# Minibinder designs against a metal-binding protein from Actinomycetota

The surface covered by the binder combined an exposed strand edge, a largely hydrophobic helix with a phenylalanine just beyond its end, and an acidic patch. It belongs to a metal-binding protein from Actinomycetota, of which the sequence here may be one domain. The 68-residue starting binder laid a short strand along that edge and set its first and third helices against the rest.

Target sequence: MVTYRVDVRPILEEIGGSVSVDGSVEFSELVVGDETFLVTAPITFSATITNAGDGIVAMGSIEAPIRATCSRCLCEFDSVIEGEIEGFYLQAHQERAEDDDAEGVDEDGAVDLGPALVAALVVEAPFAPLHDEDCAGLCSHCGADLNTERCDCSDRIDEDHPFAALRGAIGLDDAAPVSGSEAGGQEG

Starting binder: QPPRLYVGFSPRERAILEAFRMARRNGDEEALERFDRLAREGDLSPEFEAVYRYLRRFRRRLRRRLRR

A model of the two together, with the target as the first chain:
Amino acid sequence: MVTYRVDVRPILEEIGGSVSVDGSVEFSELVVGDETFLVTAPITFSATITNAGDGIVAMGSIEAPIRATCSRCLCEFDSVIEGEIEGFYLQAHQERAEDDDAEGVDEDGAVDLGPALVAALVVEAPFAPLHDEDCAGLCSHCGADLNTERCDCSDRIDEDHPFAALRGAIGLDDAAPVSGSEAGGQEG
Amino acid sequence: QPPRLYVGFSPRERAILEAFRMARRNGDEEALERFDRLAREGDLSPEFEAVYRYLRRFRRRLRRRLRR
């Protein structure tokens, strides 16, 4: 459970009033579905919370610097999960029974951004991270990183697996030269 | 030290999120209908409910844009 409480008492009775918040949340890792993302720097966010008259609205952005494992070539790479913060909060006198899209302003006049921060990250976290949209992946036979190497396994394979399907993600020809045993050049 | 944030998905919850991403990416009303159907067909885990509320609010904004 992630909690980030913000005092909104100054705007509870002022339609159009707003409060700005810049903050951070601390996690070592984000585990979303089947993927684990190592958090490499503080997760930061900025939000504006406004009394819209019919409720309290939070809008903003959140950034999570992460290290992921490419789903095709298995290299580790650095990236940023960027999400939109969106929250909607009702005061006790505004609550309606059937539509549970809104959260509440608590008894102390605060809202909890925690759920909105989590949702913003979860919605943007990739199910299958790629270091490059054109990642060529690994050779299924020898395990070579086809982004930096070429192998002759396709020349030896007598099976019905089309080589063209494997080549669909190749973007390596414009990469830094590889000679002999060059390891992958991706850096995090 | 800092804890881990864990949000696991059932196969159905993953499908809900995929349908939403498709609808947002393409403006596709059929994907929005699939999102709505999948969300109605069973229980959601407590961990996913906050995500689902977020998706529903975003869906309402998206639907308004598609109308005009």

Every structure and outcome here was computed, and none rests on a binding measurement. Mutations always refer to the binder.

## 1. R4N + L5R + R24M + R56V

Binder R4, R24 and R56 formed salt bridges with target E29, E124 and D101, respectively, while strand residue L5 nestled against target F27, L30 and V118. Predicted affinity fell sharply from the start, and the binder could not be placed reliably. Putting a charge into a hydrophobic site while removing salt bridges probably explained this, though the mutations could not be separated.

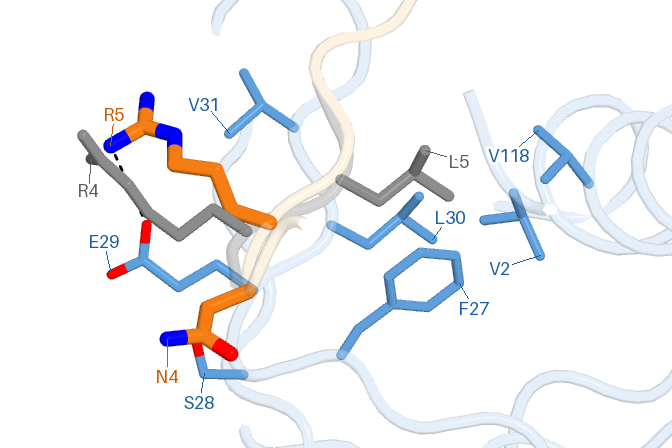
L5R and R4N near target F27, E29, L30 and V118, with old side chains gray, new ones orange and target residues blue. The close-ups each come from a single predicted structure, whose polar contacts are dashed; the text goes by what most predictions agree on, which may be fewer bonds.

## 2. L5S + F9L + R24Q + R53K

Again from the start, this design changed L5, R24, loop residue F9 (against target V32, G33, V122 and F127) and R53 (at target D100 and D101). The predicted effect was strongly negative, with no dependable binding mode. Serine, small and polar, was a plausible culprit because it would leave the hydrophobic site unfilled.

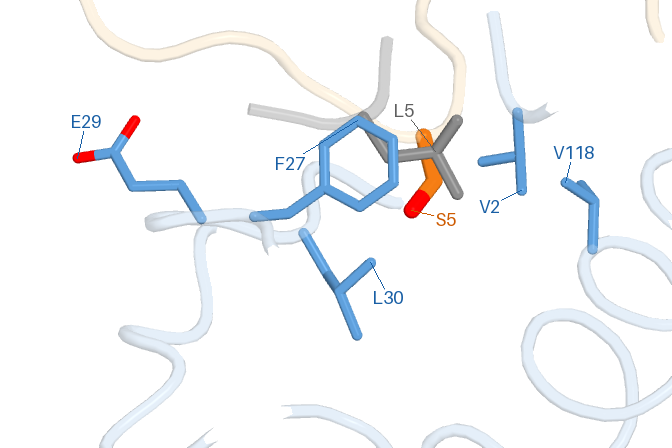
L5S beside target F27, L30 and V118.

## 3. L17N + R21Y + Y54F + F58K

In the first helix, L17 touched target V123 and F127, and R21 hydrogen-bonded to the target backbone at V122, V123 and A125. In the third, Y54 bonded to the backbone of target E84, and F58 leaned on that residue. Predicted affinity fell. K58 gained salt bridges to target E84 and E86, but Y21 and F54 lost the backbone bonds and N17 only grazed the target. Those losses apparently outweighed the new charge pairs.

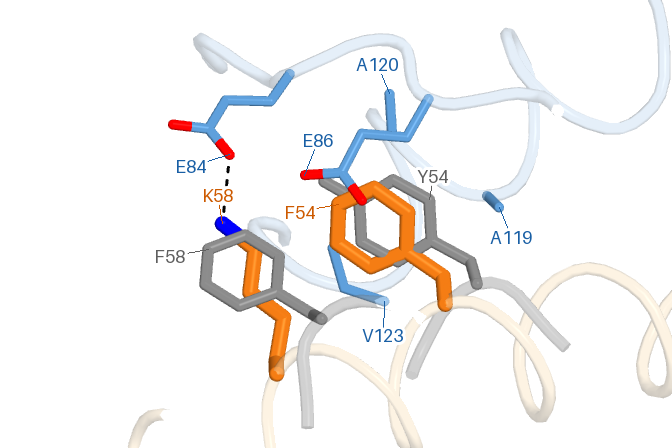
Y54F and F58K near target E84, E86, A119 and V123.

## 4. P3D + L5I + F58S

P3, just before the binder's strand, lay against target F27 and made a backbone bond with target S28. L5 filled its hydrophobic site, and F58 rested on target E84. Predicted affinity rose, making this the best design so far. D3 added hydrogen bonds to target S28 and the E29 backbone, I5 kept the strand pairing and also reached target V2, and S58 bonded to target E86. Isoleucine suits strands and serine suits a polar surface, but no mutation could be credited individually.

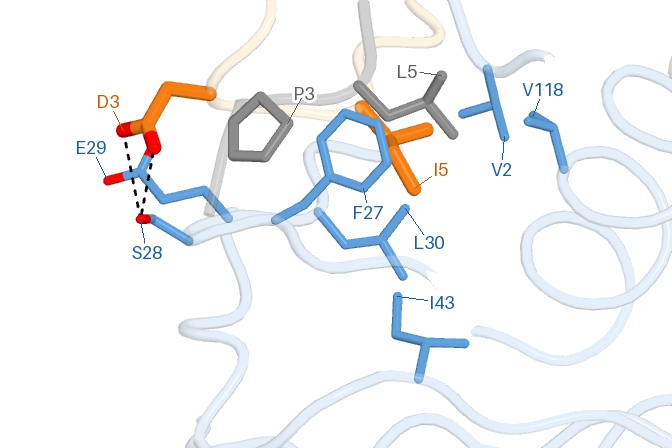
L5I and P3D among target V2, F27, S28, E29 and L30.

## 5. I5V + L17H + R61Y

I5 sat among target V2, F27, L30 and V118, L17 met target V123 and F127, and R61 paired with target E86. The result was a large drop in predicted affinity. The binder shifted: V5 no longer reached target V2, H17 left target F127, and Y61 traded the salt bridge for contacts around target D54 and F88. Poorer hydrophobic filling may have contributed.

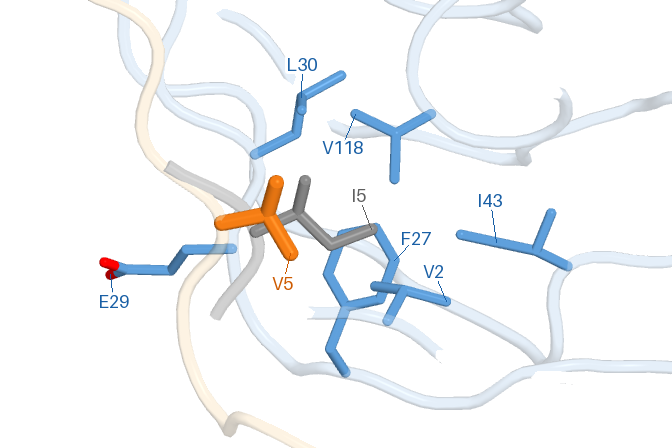
I5V near target V2, F27, L30 and V118.

## 6. E18R

E18, in the binder's first helix, lay against target F127. This mutation alone had a strongly negative predicted effect. R18 still touched F127, so the contacts offered no explanation. Possibly the glutamate had balanced binder R14 and R21 on the same helix face, where another arginine would crowd positive charge.

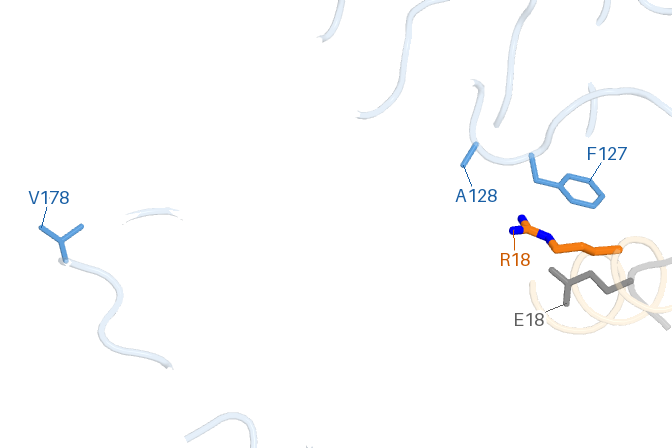
E18R beside target F127 and A128.

## 7. E29T

The binder's E29, in its second helix, had no lasting contact with the target. Predicted affinity was essentially unchanged, and the mutation was not kept. Threonine also stayed clear of the interface, which probably explained the indifference.

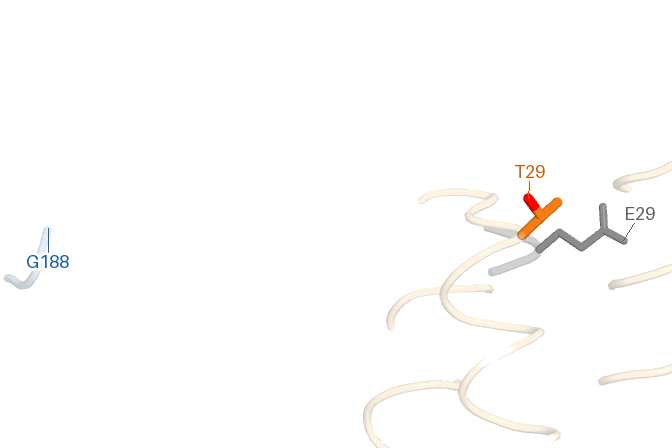
Binder E29T, shown with target G188.

## 8. D3F

Binder D3 hydrogen-bonded to target S28 and the E29 backbone at the beginning of the paired strands. Predicted affinity fell steeply, and no reliable complex emerged. Since the smaller proline had also supported a defined interface, phenylalanine's bulk may have mattered as well as the loss of aspartate's hydrogen bonding.

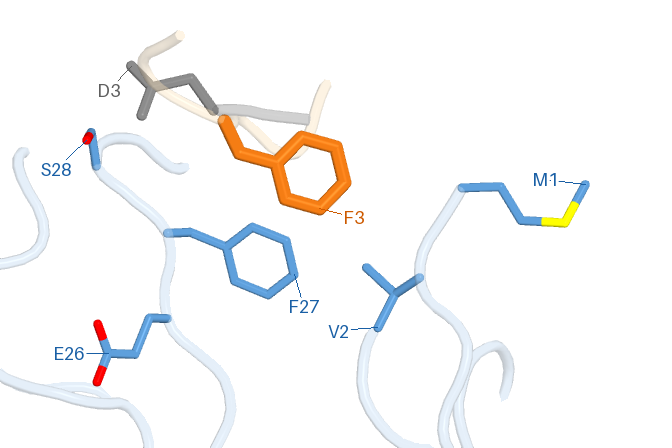
D3F near target E26, F27 and S28.

## 9. R37K

R37, another second-helix residue, made no persistent contact with the target. The predicted effect was neutral, and arginine was retained. Lysine preserved the charge and likewise found no partner, so little was likely to change.

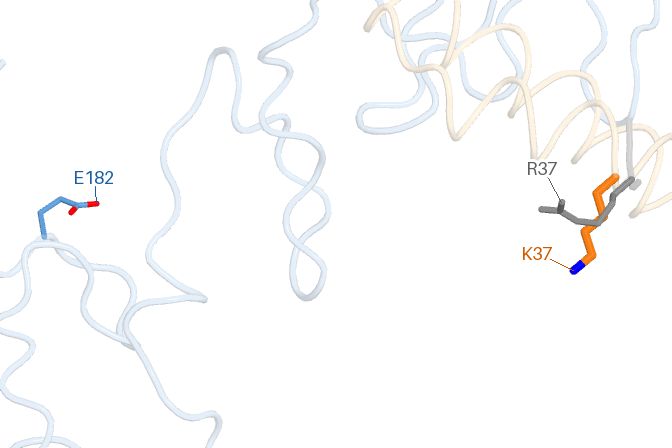
R37K, shown with target E182.

## 10. D3P + L17R + Y54F

Binder D3 bonded to target S28 and E29, L17 covered target V123 and F127, and Y54 bonded to the target E84 backbone. Predicted affinity fell far below that of the best design so far. P3 lost the side-chain bond to S28 and the backbone bond to E29. F54 kept its packing but, lacking a hydroxyl, lost the E84 bond. R17 left F127 and bonded to the target backbone at V122, where binder R21 lost its own bond, suggesting that the arginines competed.

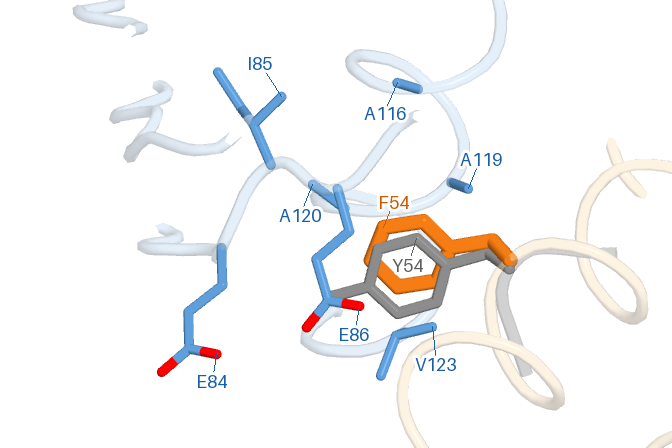
Y54F among target E84, E86, A119 and V123.

## 11. G8P

G8, in the loop just after the binder's strand, only brushed target G33. The predicted effect was positive, and P8 joined the best design so far. Proline made just glancing contact with target V31 and G33, too little to account for the gain. More likely it stiffened the loop in a shape suited to binding.

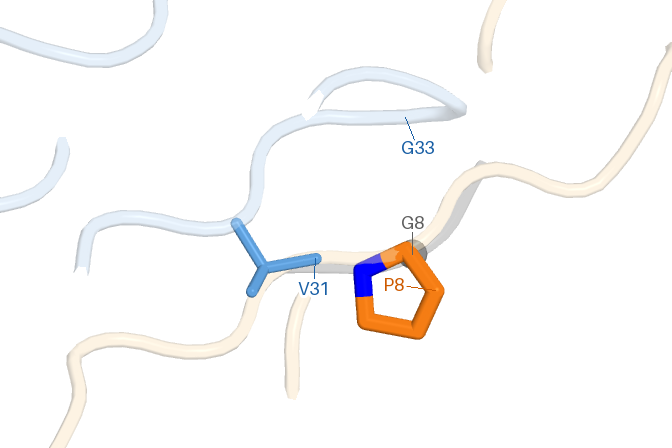
G8P beside target V31 and G33.

## 12. R53A + Y54H + R56K + R57Q

These third-helix residues faced the acidic patch. R53 skimmed target D101 and E103, Y54 spanned from target E84 to V123, R56 paired with target D99 and D101, and R57 bonded to the target backbone at E86 and D101. Predicted affinity declined. K56 lost the salt bridges, Q57 lost the backbone bonds, and H54 moved toward target E103 and P115, leaving V123. Less positive charge and shorter reach probably loosened the helix's hold.

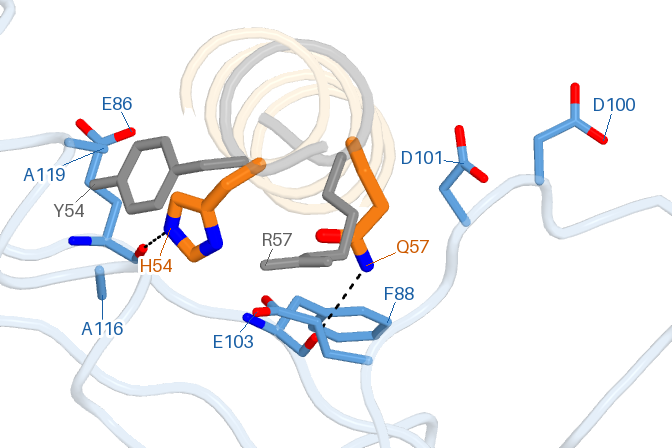
Y54H and R57Q near target E86, D101, E103 and A119, with the old binder laid onto the new pose.

## 13. Q1G + F9L + A39G + A50P

Binder Q1 and A39 lay away from the interface, F9 touched target V32, G33, V122 and F127, and third-helix A50 met target P115. Predicted affinity rose, and all four mutations were carried forward. L9 kept only G33 and F127, P50 still met P115, and neither glycine engaged the target. These contacts did not explain the gain. They did show that leucine could be accommodated at position 9, so F9L was unlikely to be the main problem in design 2.

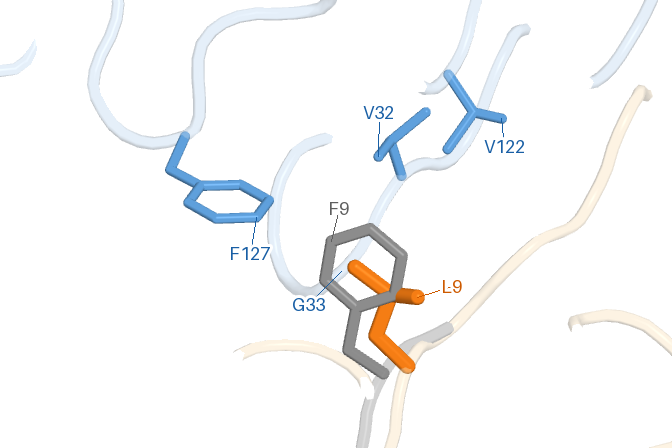
F9L near target V32, G33, V122 and F127.

## 14. R14F + E18Q + R53H + R57Y

Binder R14 and E18 flanked target F127, R53 paired with target E103, and R57 bonded to the target backbone at E86 and D101. The predicted effect was negative. F14 and Q18 still touched F127, H53 exchanged the salt bridge for backbone bonds, and Y57 lay along target E86 to F88 without arginine's bonds. Binder Y54 also lost its bond to target E84. Neutral rings seemed a poorer match for the acidic patch, although losing E18 may also have counted.

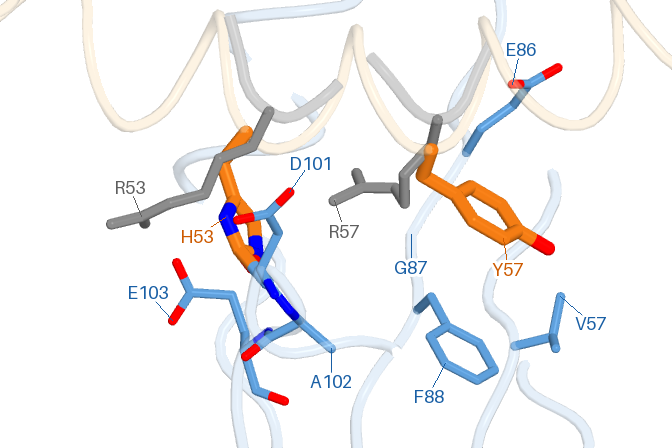
R57Y and R53H near target E86, F88, D101 and E103.

## 15. E18R + R24I + L55I + R57K

Binder E18 touched target F127, R24 paired with target E124, L55 grazed target V123, and R57 held the target backbone at E86 and D101. Predicted affinity dropped heavily. R18 and I55 kept similar contacts, but I24 lost the salt bridge and K57 lost the backbone bonds. E18R had caused a large predicted loss alone, so it may have been sufficient here.

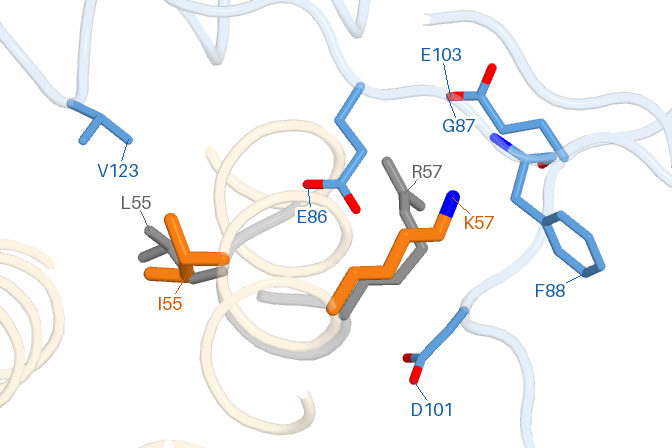
R57K and L55I near target E86, F88, D101 and V123.

## 16. L55A

Third-helix L55 made only marginal contact with target V123. Predicted affinity held about level, and leucine was kept. A55 no longer reached the target, binder F20 moved against target V123, and binder S58 lost its bond to target E86. Neither the leucine's contact nor that bond appeared essential.

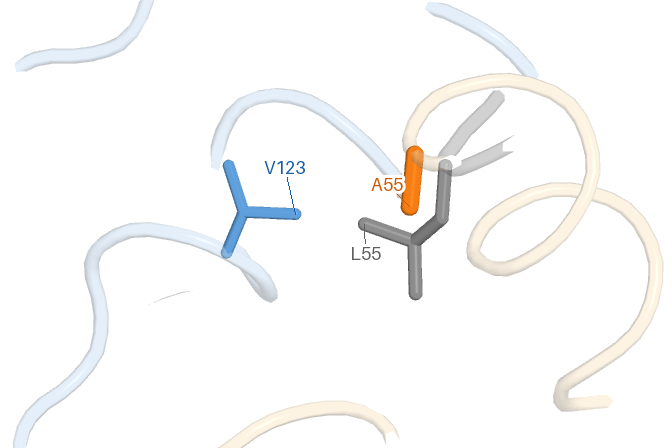
L55A beside target V123.

## What the predictions favor on this target

Design 13 was the best overall, with a confidently modelled interface and predicted affinity far above the start. It carried Q1G + P3D + L5I + G8P + F9L + A39G + A50P + F58S.

Final binder: GPDRIYVPLSPRERAILEAFRMARRNGDEEALERFDRLGREGDLSPEFEPVYRYLRRSRRRLRRRLRR

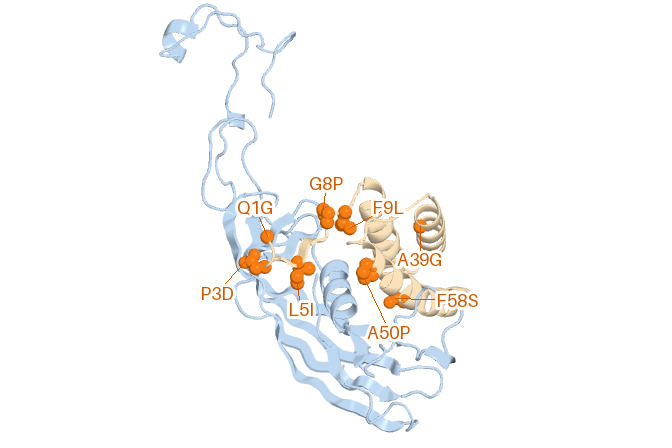
The final complex, with the target pale blue, the binder pale orange and side chains that differ from the start as orange spheres.

At the strand edge, the predictions favor backbone pairing with target S28 to G33, aspartate at binder position 3, a full-sized aliphatic residue such as isoleucine at 5, and proline at 8. Around target V122, V123 and F127, they favor leucine at binder position 17, glutamate at 18 and an arginine at 21 that bonds to the backbone, with binder R24 pairing with target E124. At the acidic patch, they favor the hydroxyl-bearing ring of binder Y54 and arginines at 53, 56 and 57. Binder positions 29, 37 and 55 tolerated the substitutions tried.

The clearest things to avoid, each tested alone, are phenylalanine at binder position 3 and arginine at 18. Small or charged residues at 5, polar residues at 17 and replacements for Y54 or R57 also accompanied lower predicted affinity, but always alongside other mutations, so those warnings are less certain.